# A helical minibinder against ribosomal protein uL23

## The starting design

The starting design was a 63-residue minibinder that laid its first two helices against uL23, a protein of the bacterial large ribosomal subunit. All structures and binding effects described here were inferred by computation, not measured.

Target sequence: MKLANSAVILWPAFTEKSEKLRSEKNIYVFFVNQKATKKQIEKSVEELFGVKVESVKTVNTHPKLKRKGAHAGYRSRYKKAYVKLVKGEIIQGFEAA

Starting binder sequence: SEEEFEEVQRRLFSRGIEVAERSPNKREVMARVIKANKRLVKAKKSGEDYKKVLEELIKEIEQ

Predicted starting complex, target first:
């Protein structure tokens, strides 16, 4: 079953580190549905922003805790996606405050 | 309060992506969302009530 874009891409990261990745490496950081595949993420970014994606890498955001994640049961519903755009493609406007 | 502003930004993008999903012109909707985020950042830096600004911006995006 195909996920809607709104169920794949949740919001972009707003940190200075994410800004650096965008400016230096053309890599955009998004928080995405934990069940989203790299292909689904690629497609959703291309459809939402009208850009071409070169590659996608995902990393779980849930910290690995020792066996009894105290208070860690709150969220594993999303992960980070590092989306590299094809050279020449840009999405502006993801500034942190 | 940085956490509060970040939550405001997340709400803007989440709602904007939902609107874009139903739009035939997703890129145009997302461009408006991105412009709205710039307005939110400006509001935060200028000391405006950015939560009120968010509500106005969401209404504009939903149009």
């Amino acid at each position: 079953m195909k996920l809607a874009n709104s169920a794949v891409i949740l919001w972009p990261a707003f940190t200075e580190k994410s800004e650096k990745l965008r400016s230096e490496k053309n890599i955009y950081v998004f928080f995405v549905n934990q069940k989203a595949t790299k292909k689904q993420i690629e497609k959703s970014v291309e459809e939402l922003f009208g850009v071409k994606v070169e590659s996608v890498k995902t990393v779980n955001t849930h910290p690995k805790l020792k066996r009894k994640g105290a208070h860690a049961g709150y969220r594993s519903r999303y992960k980070k996606a590092y989306v590299k755009l094809v050279k020449g493609e840009i999405i502006q406007g993801f500034e942190a405050a | 309060s940085e956490e509060e502003f970040e939550e405001v930004q997340r709400r803007l993008f989440s709602r904007g992506i939902e609107v874009a999903e139903r739009s035939p012109n997703k890129r145009e909707v997302m461009a408006r969302v991105i412009k709205a985020n710039k307005r939110l950042v400006k509001a935060k830096k200028s000391g405006e009530d950015y939560k009120k600004v968010l509500e106005e911006l969401i209404k504009e995006i939903e149009q």

On binder helix 1, Arg10 lay against target Trp11, Phe13 against target Trp11 and Pro12, and Ile17 among target Asn5, Ser6, Ile9 and Leu48, while Glu21 hydrogen-bonded to target Asn5. On helix 2, Arg27, Met30 and Ile34 gathered around target Phe49, and Val41 reached target Ala97.

Each variant was made from, and compared with, the best design up to that point, called the parent. Residues belong to the binder unless identified as the target's.

## Gln9→Val + Glu21→Ser

If tested, this variant was expected to come out behind the parent. Val9 made firmer contact with target Phe14, but the short Ser21 lost the hydrogen bond to target Asn5. That loss may have outweighed the added nonpolar contact.

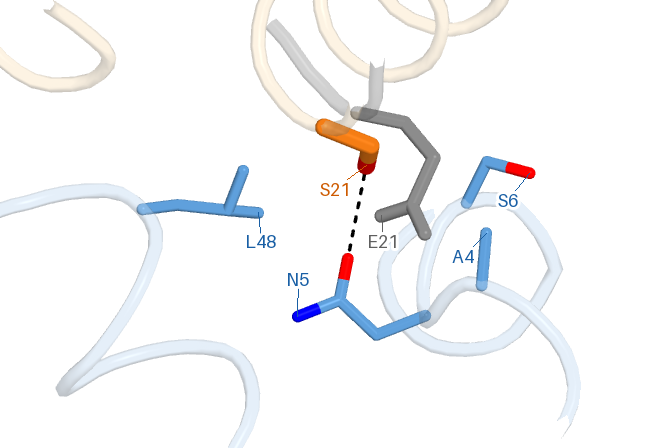
Glu21→Ser near target Asn5, Ser6 and Leu48, with the old side chain gray, the new one orange and target residues blue. Here and below, any dashes link polar atoms that lie close in one sampled model; the text goes by what most predictions agree on, which may be fewer bonds.

## Gln9→His + Lys26→Ile

The predicted effect of this pair was to reduce binding. His9 settled against target Phe14 and Ile26 against target Leu48, both of which the old side chains had only grazed. These closer contacts did not explain the decline.

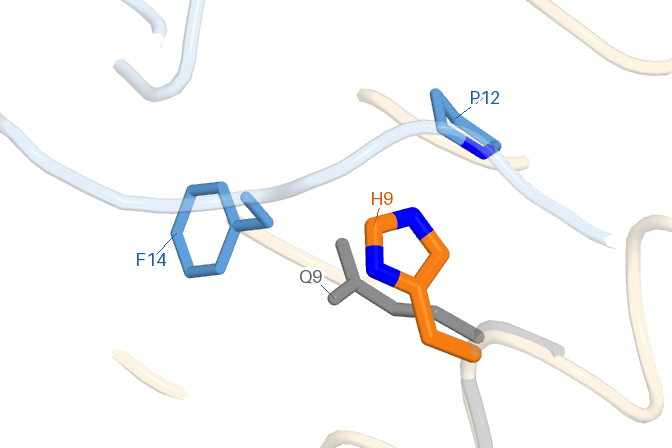
Gln9→His beside target Pro12 and Phe14, with the old binder superposed on the new pose.

## Arg10→Pro + Lys45→Ile

This variant was computed to bind less strongly than the parent. Pro10 still met target Trp11, while Ile45 had no lasting contact. The binder shifted, gaining polar interactions elsewhere but separating Ile17 from target Ser6. Proline cannot donate a backbone hydrogen bond and may have distorted helix 1.

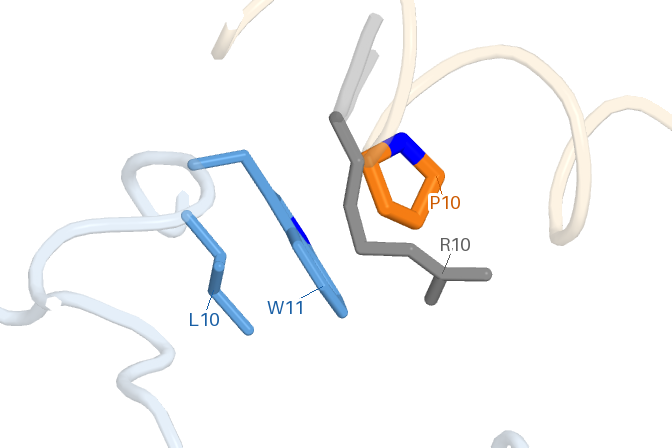
Arg10→Pro beside target Leu10 and Trp11, with the old binder overlaid on the new pose.

## Arg10→Ala + Phe13→Lys

After these mutations, the modelled interface was far less stable. The binder could not be placed reliably, so its new contacts were unknown. Both original side chains had covered target Trp11, and truncating one while putting a charge on the other probably undermined that patch.

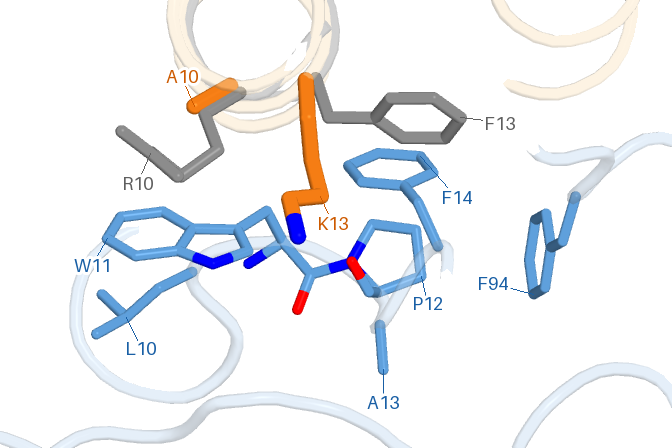
Arg10→Ala + Phe13→Lys superposed on the earlier pose, near target Leu10, Trp11, Pro12 and Phe14.

## Phe5→Tyr + Gln9→Gly

In a test, this variant would be expected to finish about level with the parent, which was retained. Neither ring at position 5 engaged the target steadily, and position 9 merely exchanged a glancing contact with target Phe14 for one with target Trp11. Little of the interface appeared to depend on either side chain.

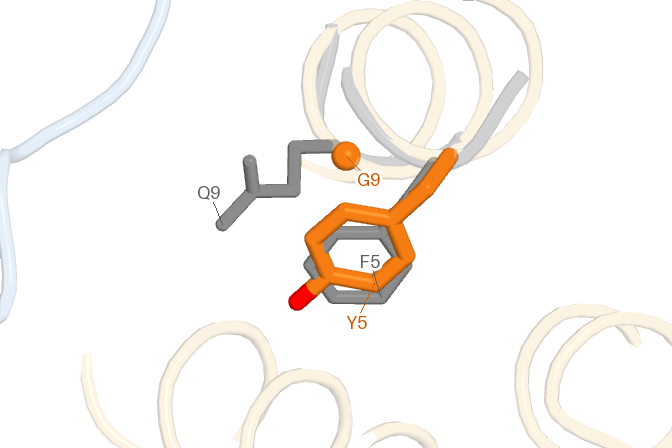
Phe5→Tyr + Gln9→Gly, with the old binder overlaid on the new pose and no target residue near enough to draw.

## Glu6→Leu + Met30→Glu

These mutations sharply reduced predicted binding, and no dependable placement of the binder emerged. Glu6 had made no steady contact, whereas Met30 had rested on target Leu48 and Phe49. The cost of burying a carboxylate against those hydrophobic residues was the likelier cause, although the mutations were not separated.

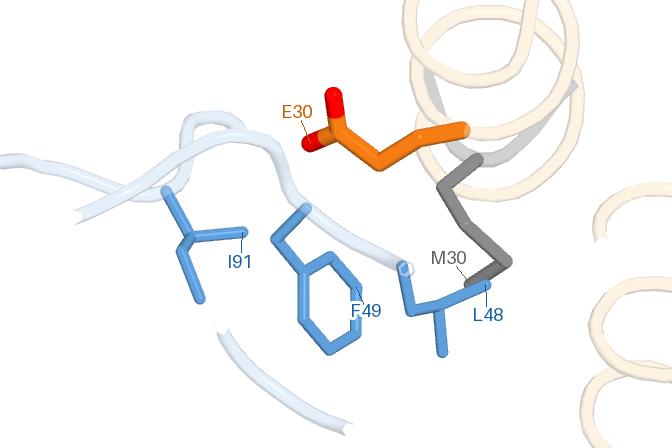
Met30→Glu beside target Leu48, Phe49 and Ile91.

## Lys38→Trp + Leu54→Val

This variant was predicted to bind more strongly, and it became the parent. Lys38 had only brushed target Gly93 and Glu95, but the broad indole of Trp38 lay against target Phe14 and Ala96. Arg10 also gained contact with target Leu10, and Lys26 with target Leu48. Position 54, on helix 3, stayed out of the interface, so the tryptophan offered the more direct explanation, though an effect of valine on the fold remained possible.

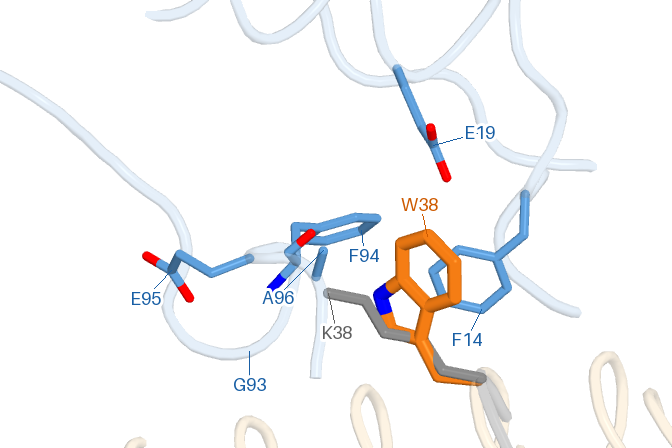
Lys38→Trp near target Phe14, Glu19 and Gly93 to Ala96, with the old binder superposed on the new pose.

## Arg10→Met + Ile17→Leu

The modelled interface was about as stable as before, and the pair was not carried forward. Met10 preserved the contacts with target Leu10 and Trp11, suggesting that arginine had served largely through its long aliphatic stem. Leu17 kept target Ser6 and Leu48 but lost target Asn5, to which Glu21 no longer hydrogen-bonded.

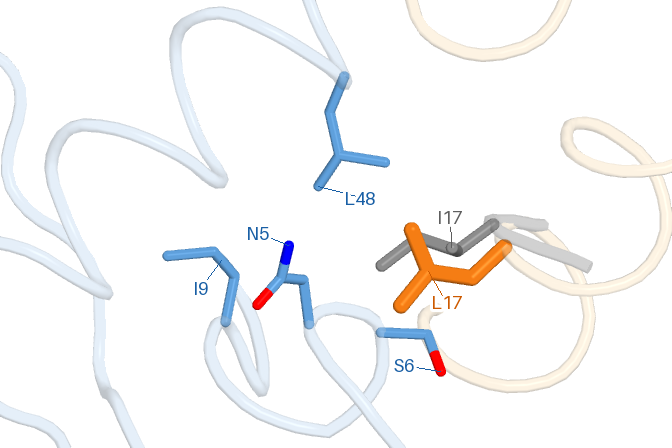
Ile17→Leu among target Asn5, Ser6, Ile9 and Leu48.

## Phe13→Trp + Trp38→Arg

Put to the test, this variant would be expected to trail the parent. Trp13 covered target Ile9 to Pro12, as phenylalanine had, and also reached target Phe49. Arg38 kept target Phe14 and Ala96 and hydrogen-bonded to the backbone of target Phe94. Val41, however, lost the contact with target Phe14 that it had in the parent. The larger ring at position 13 may have altered how the helices sat.

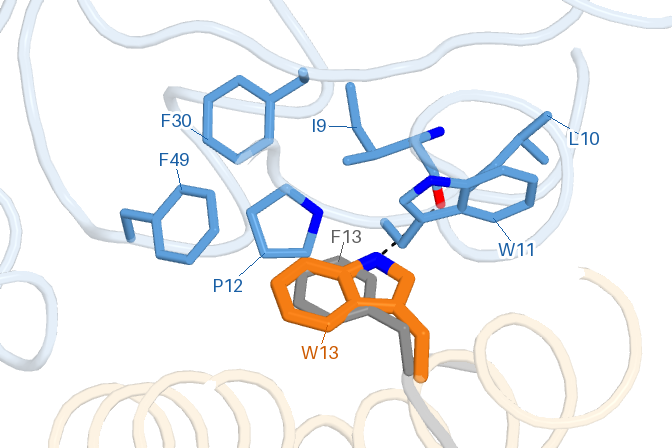
Phe13→Trp near target Ile9 to Pro12, Phe30 and Phe49.

## Lys26→Tyr + Lys35→Ser

These mutations did essentially nothing to computed binding and were not kept. Tyr26 extended a contact with target Leu48 to target Gly50, while Ser35 drew back from target Gly93 and Arg27 stopped resting on target Phe49. Small gains and losses may have cancelled.

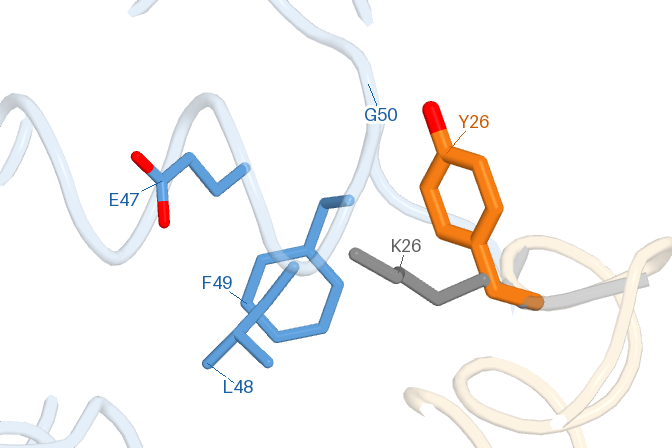
Lys26→Tyr alongside target Glu47 to Gly50.

## Glu6→Ile + Phe13→Val

Binding was predicted to be weaker for this variant. In the parent, Glu6 had come to touch target Trp11 and hydrogen-bond to target Tyr78; Ile6 retained only the former contact. Val13 reached target Leu10 and Trp11 but no longer target Ile9 or Pro12. Either loss could have loosened helix 1.

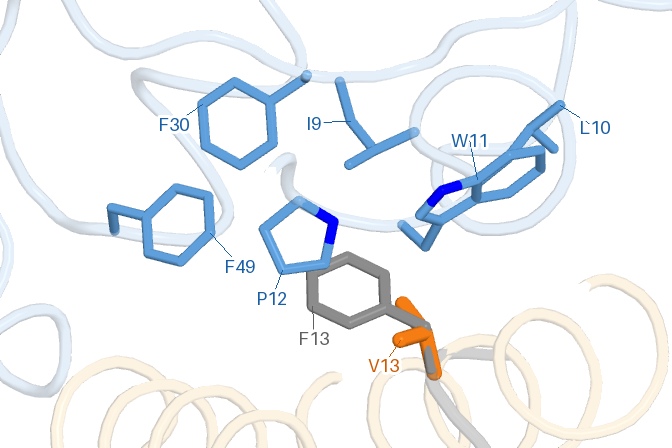
Phe13→Val near target Ile9 to Pro12, Phe30 and Phe49.

## Glu6→Leu + Phe13→Asn

The computed interface was less stable after this pair. Leu6 touched target Trp11 and Tyr78 but could not supply the hydrogen bond. Asn13, like valine, lost target Ile9 and Pro12, and a small polar amide probably made a poor cover for this nonpolar surface. New contacts from Glu3 and Glu7 evidently did not compensate.

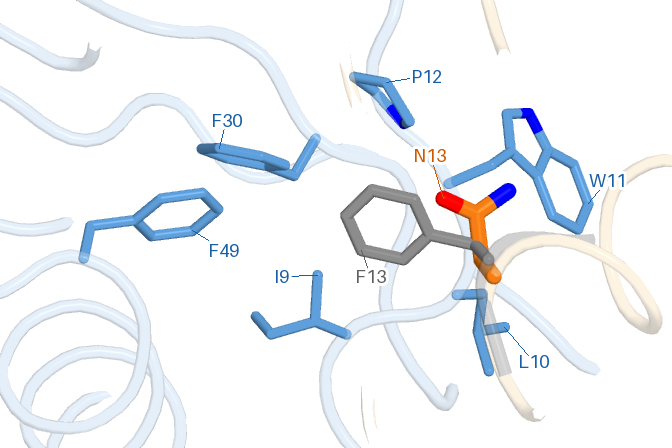
Phe13→Asn near target Ile9 to Pro12, Phe30 and Phe49.

## Arg10→Val + Lys35→Leu

This variant was expected to fall behind the parent if tested. Val10 held target Trp11 but lost target Leu10, and Leu35 gave up target Gly93. The binder shifted, detaching Glu6 from target Trp11 and Tyr78. Set beside the methionine variant, this suggested that reach mattered at position 10.

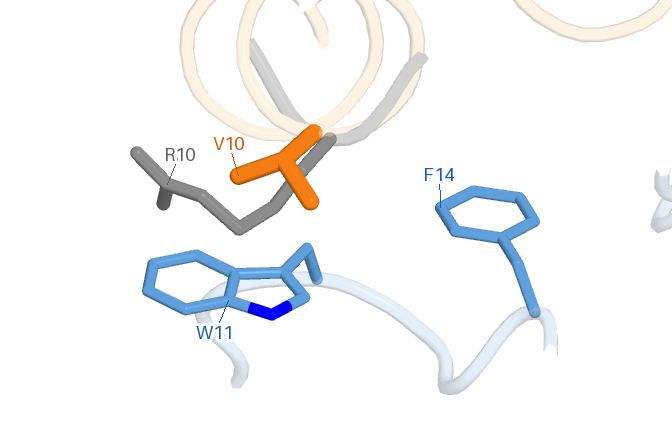
Arg10→Val near target Trp11 and Phe14, with the old binder overlaid on the new pose.

## Glu6→Phe + Lys26→Pro

Together, these mutations lowered predicted binding. Phe6 lay against target Trp11 and Tyr78 without the hydrogen bond, and Pro26 scarcely reached target Leu48. Nearby, Arg27 lost its hydrogen bond to the backbone of target Phe49 and Met30 lost target Leu48, as might happen if proline disturbed this end of helix 2.

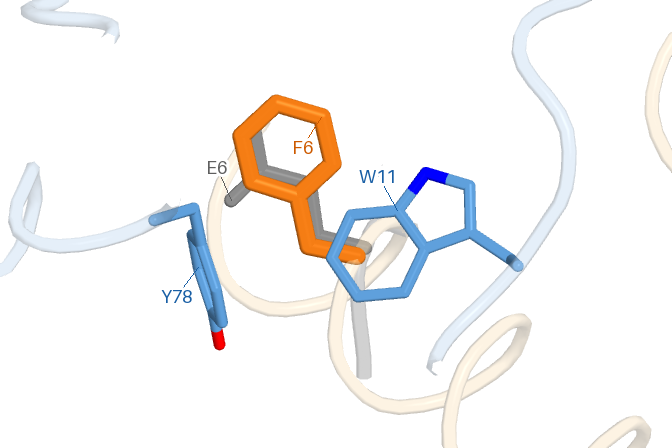
Glu6→Phe beside target Trp11 and Tyr78.

## Glu6→Asn + Trp38→Arg

This variant was computed to bind more strongly and became the new parent. Asn6 preserved the contact with target Trp11 and the hydrogen bond to target Tyr78, now without a charge. Arg38 still lay against target Phe14 and Ala96, and it added a salt bridge to target Glu19 and hydrogen bonds to the backbone of target Phe94 and Glu95.

Arginine's nonpolar stem and charged tip seemed well matched to this mixed surface. The same mutation had appeared in a poorer variant alongside Trp13, without the salt bridge, so its value probably depended on context, and Asn6 may have shared the credit.

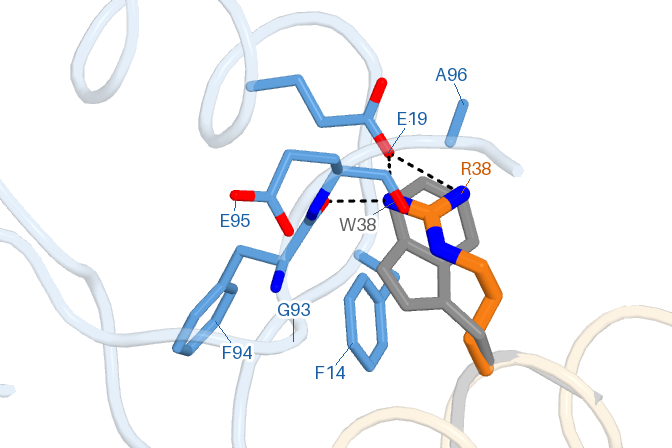
Trp38→Arg among target Phe14, Glu19 and Gly93 to Ala96.

## Asn6→Arg + Lys26→Ala

With this pair, the predicted interface became far less stable. Arg6 left target Trp11 and Tyr78 for target Thr15, and Ala26 only skimmed target Leu48. The binder moved, forming contacts near the target's C terminus while Gln9, Arg10 and Phe13 lost some along target Ile9 to Trp11. Arginine may have been too long for the site that asparagine occupied.

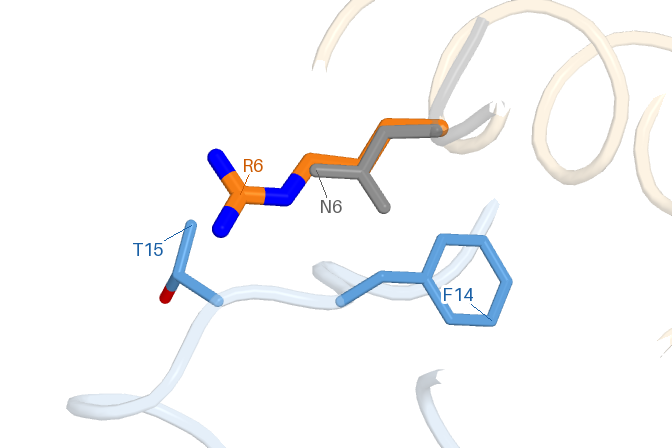
Asn6→Arg near target Phe14 and Thr15, with the old binder superposed on the new pose.

## Lys26→Gln + Arg27→His

If tested, this variant was expected to finish far behind the parent. Gln26 traded contact with target Leu48 for a hydrogen bond to the backbone of target Glu47. His27 stayed against target Phe49 and Gly50, but its backbone hydrogen-bond partner changed from the first to the second. Loss of positive charge may have contributed; the contacts alone did not account for so large a drop.

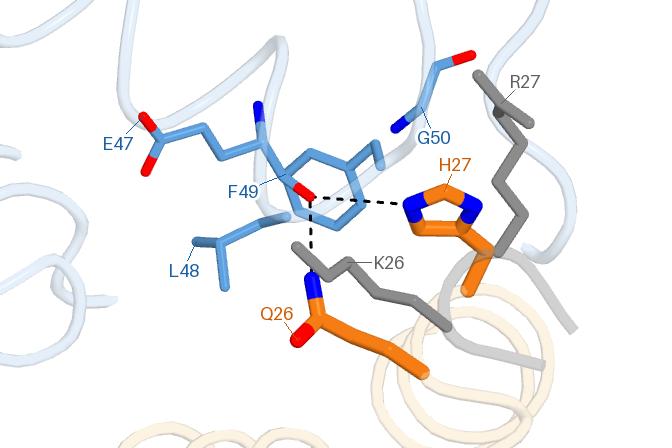
Lys26→Gln + Arg27→His alongside target Glu47 to Gly50.

## Gln9→Tyr + Arg27→Ile

The modelled effect here was reduced binding. Tyr9 kept target Trp11 and gained a hydrogen bond to the backbone of target Pro12, while Ile27 kept its packing but lost the hydrogen bond to target Phe49. Asn6 also lost its bond to target Tyr78, and Asn37 and Val41 left target Phe14. These scattered losses plausibly exceeded the gain.

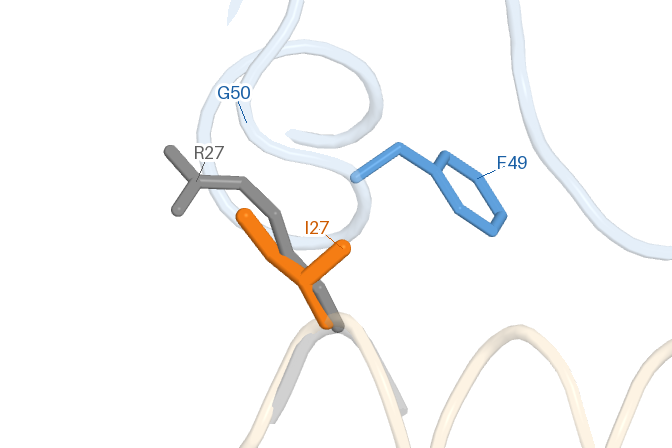
Arg27→Ile beside target Phe49 and Gly50.

## Lys26→Glu + Arg38→His

This variant was predicted to bind about as strongly as the parent, which stayed in place. Glu26 only grazed target Leu48, and His38 kept target Phe14 while losing target Ala96, the salt bridge and the backbone hydrogen bonds. The contacts did not explain this tolerance, which cautioned against treating the salt bridge, or a positive charge at position 26, as essential.

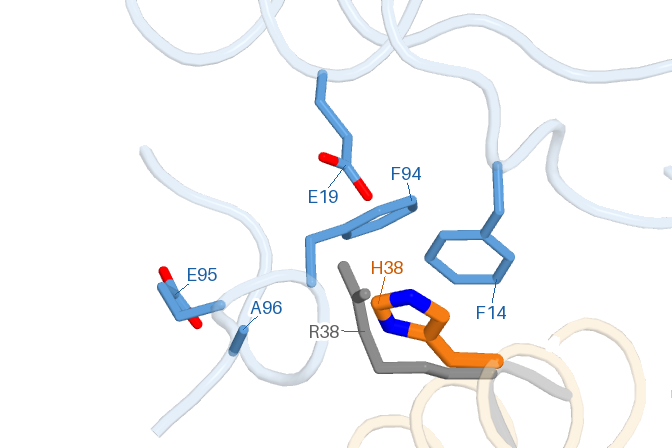
Arg38→His near target Phe14, Glu19 and Phe94 to Ala96.

## The resulting design

The best design overall came from the Glu6→Asn + Trp38→Arg variant. It differed from the start by Glu6→Asn + Lys38→Arg + Leu54→Val, was predicted to bind far better, and had a confidently modelled interface.

Final binder sequence: SEEEFNEVQRRLFSRGIEVAERSPNKREVMARVIKANRRLVKAKKSGEDYKKVVEELIKEIEQ

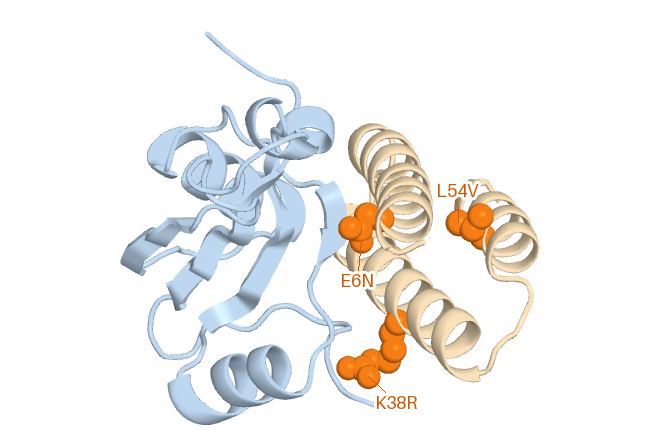
The final complex, with the target pale blue, the binder pale orange and side chains that differ from the start shown as orange spheres.

## What uL23 asked of a binder

The predictions favored a hydrophobic center, with Phe13 over target Ile9 to Pro12, an aliphatic residue at position 17 against target Leu48, and Met30 and Ile34 around target Phe49. Every variant that replaced Phe13 fared worse, whether the substitute was larger, smaller, polar or charged. Because mutations came in pairs, such assignments to single positions remained inferences, and Ile34 was never varied.

Around that center, the predictions favored a compact hydrogen-bonding residue at position 6 for target Tyr78, a long side chain such as arginine or methionine at position 10 for target Leu10 and Trp11, and arginine at position 27 for the backbone of target Phe49. Position 38 did best with a side chain able to lie against target Phe14, either a ring or an arginine, which could also reach target Glu19.

They disfavored charge at positions 13 and 30, proline in the binding helices, and arginine or hydrophobic replacements at position 6. Added contacts at the rim, as at position 9, were not enough on their own: the favored designs extended the interface while leaving its central packing in place.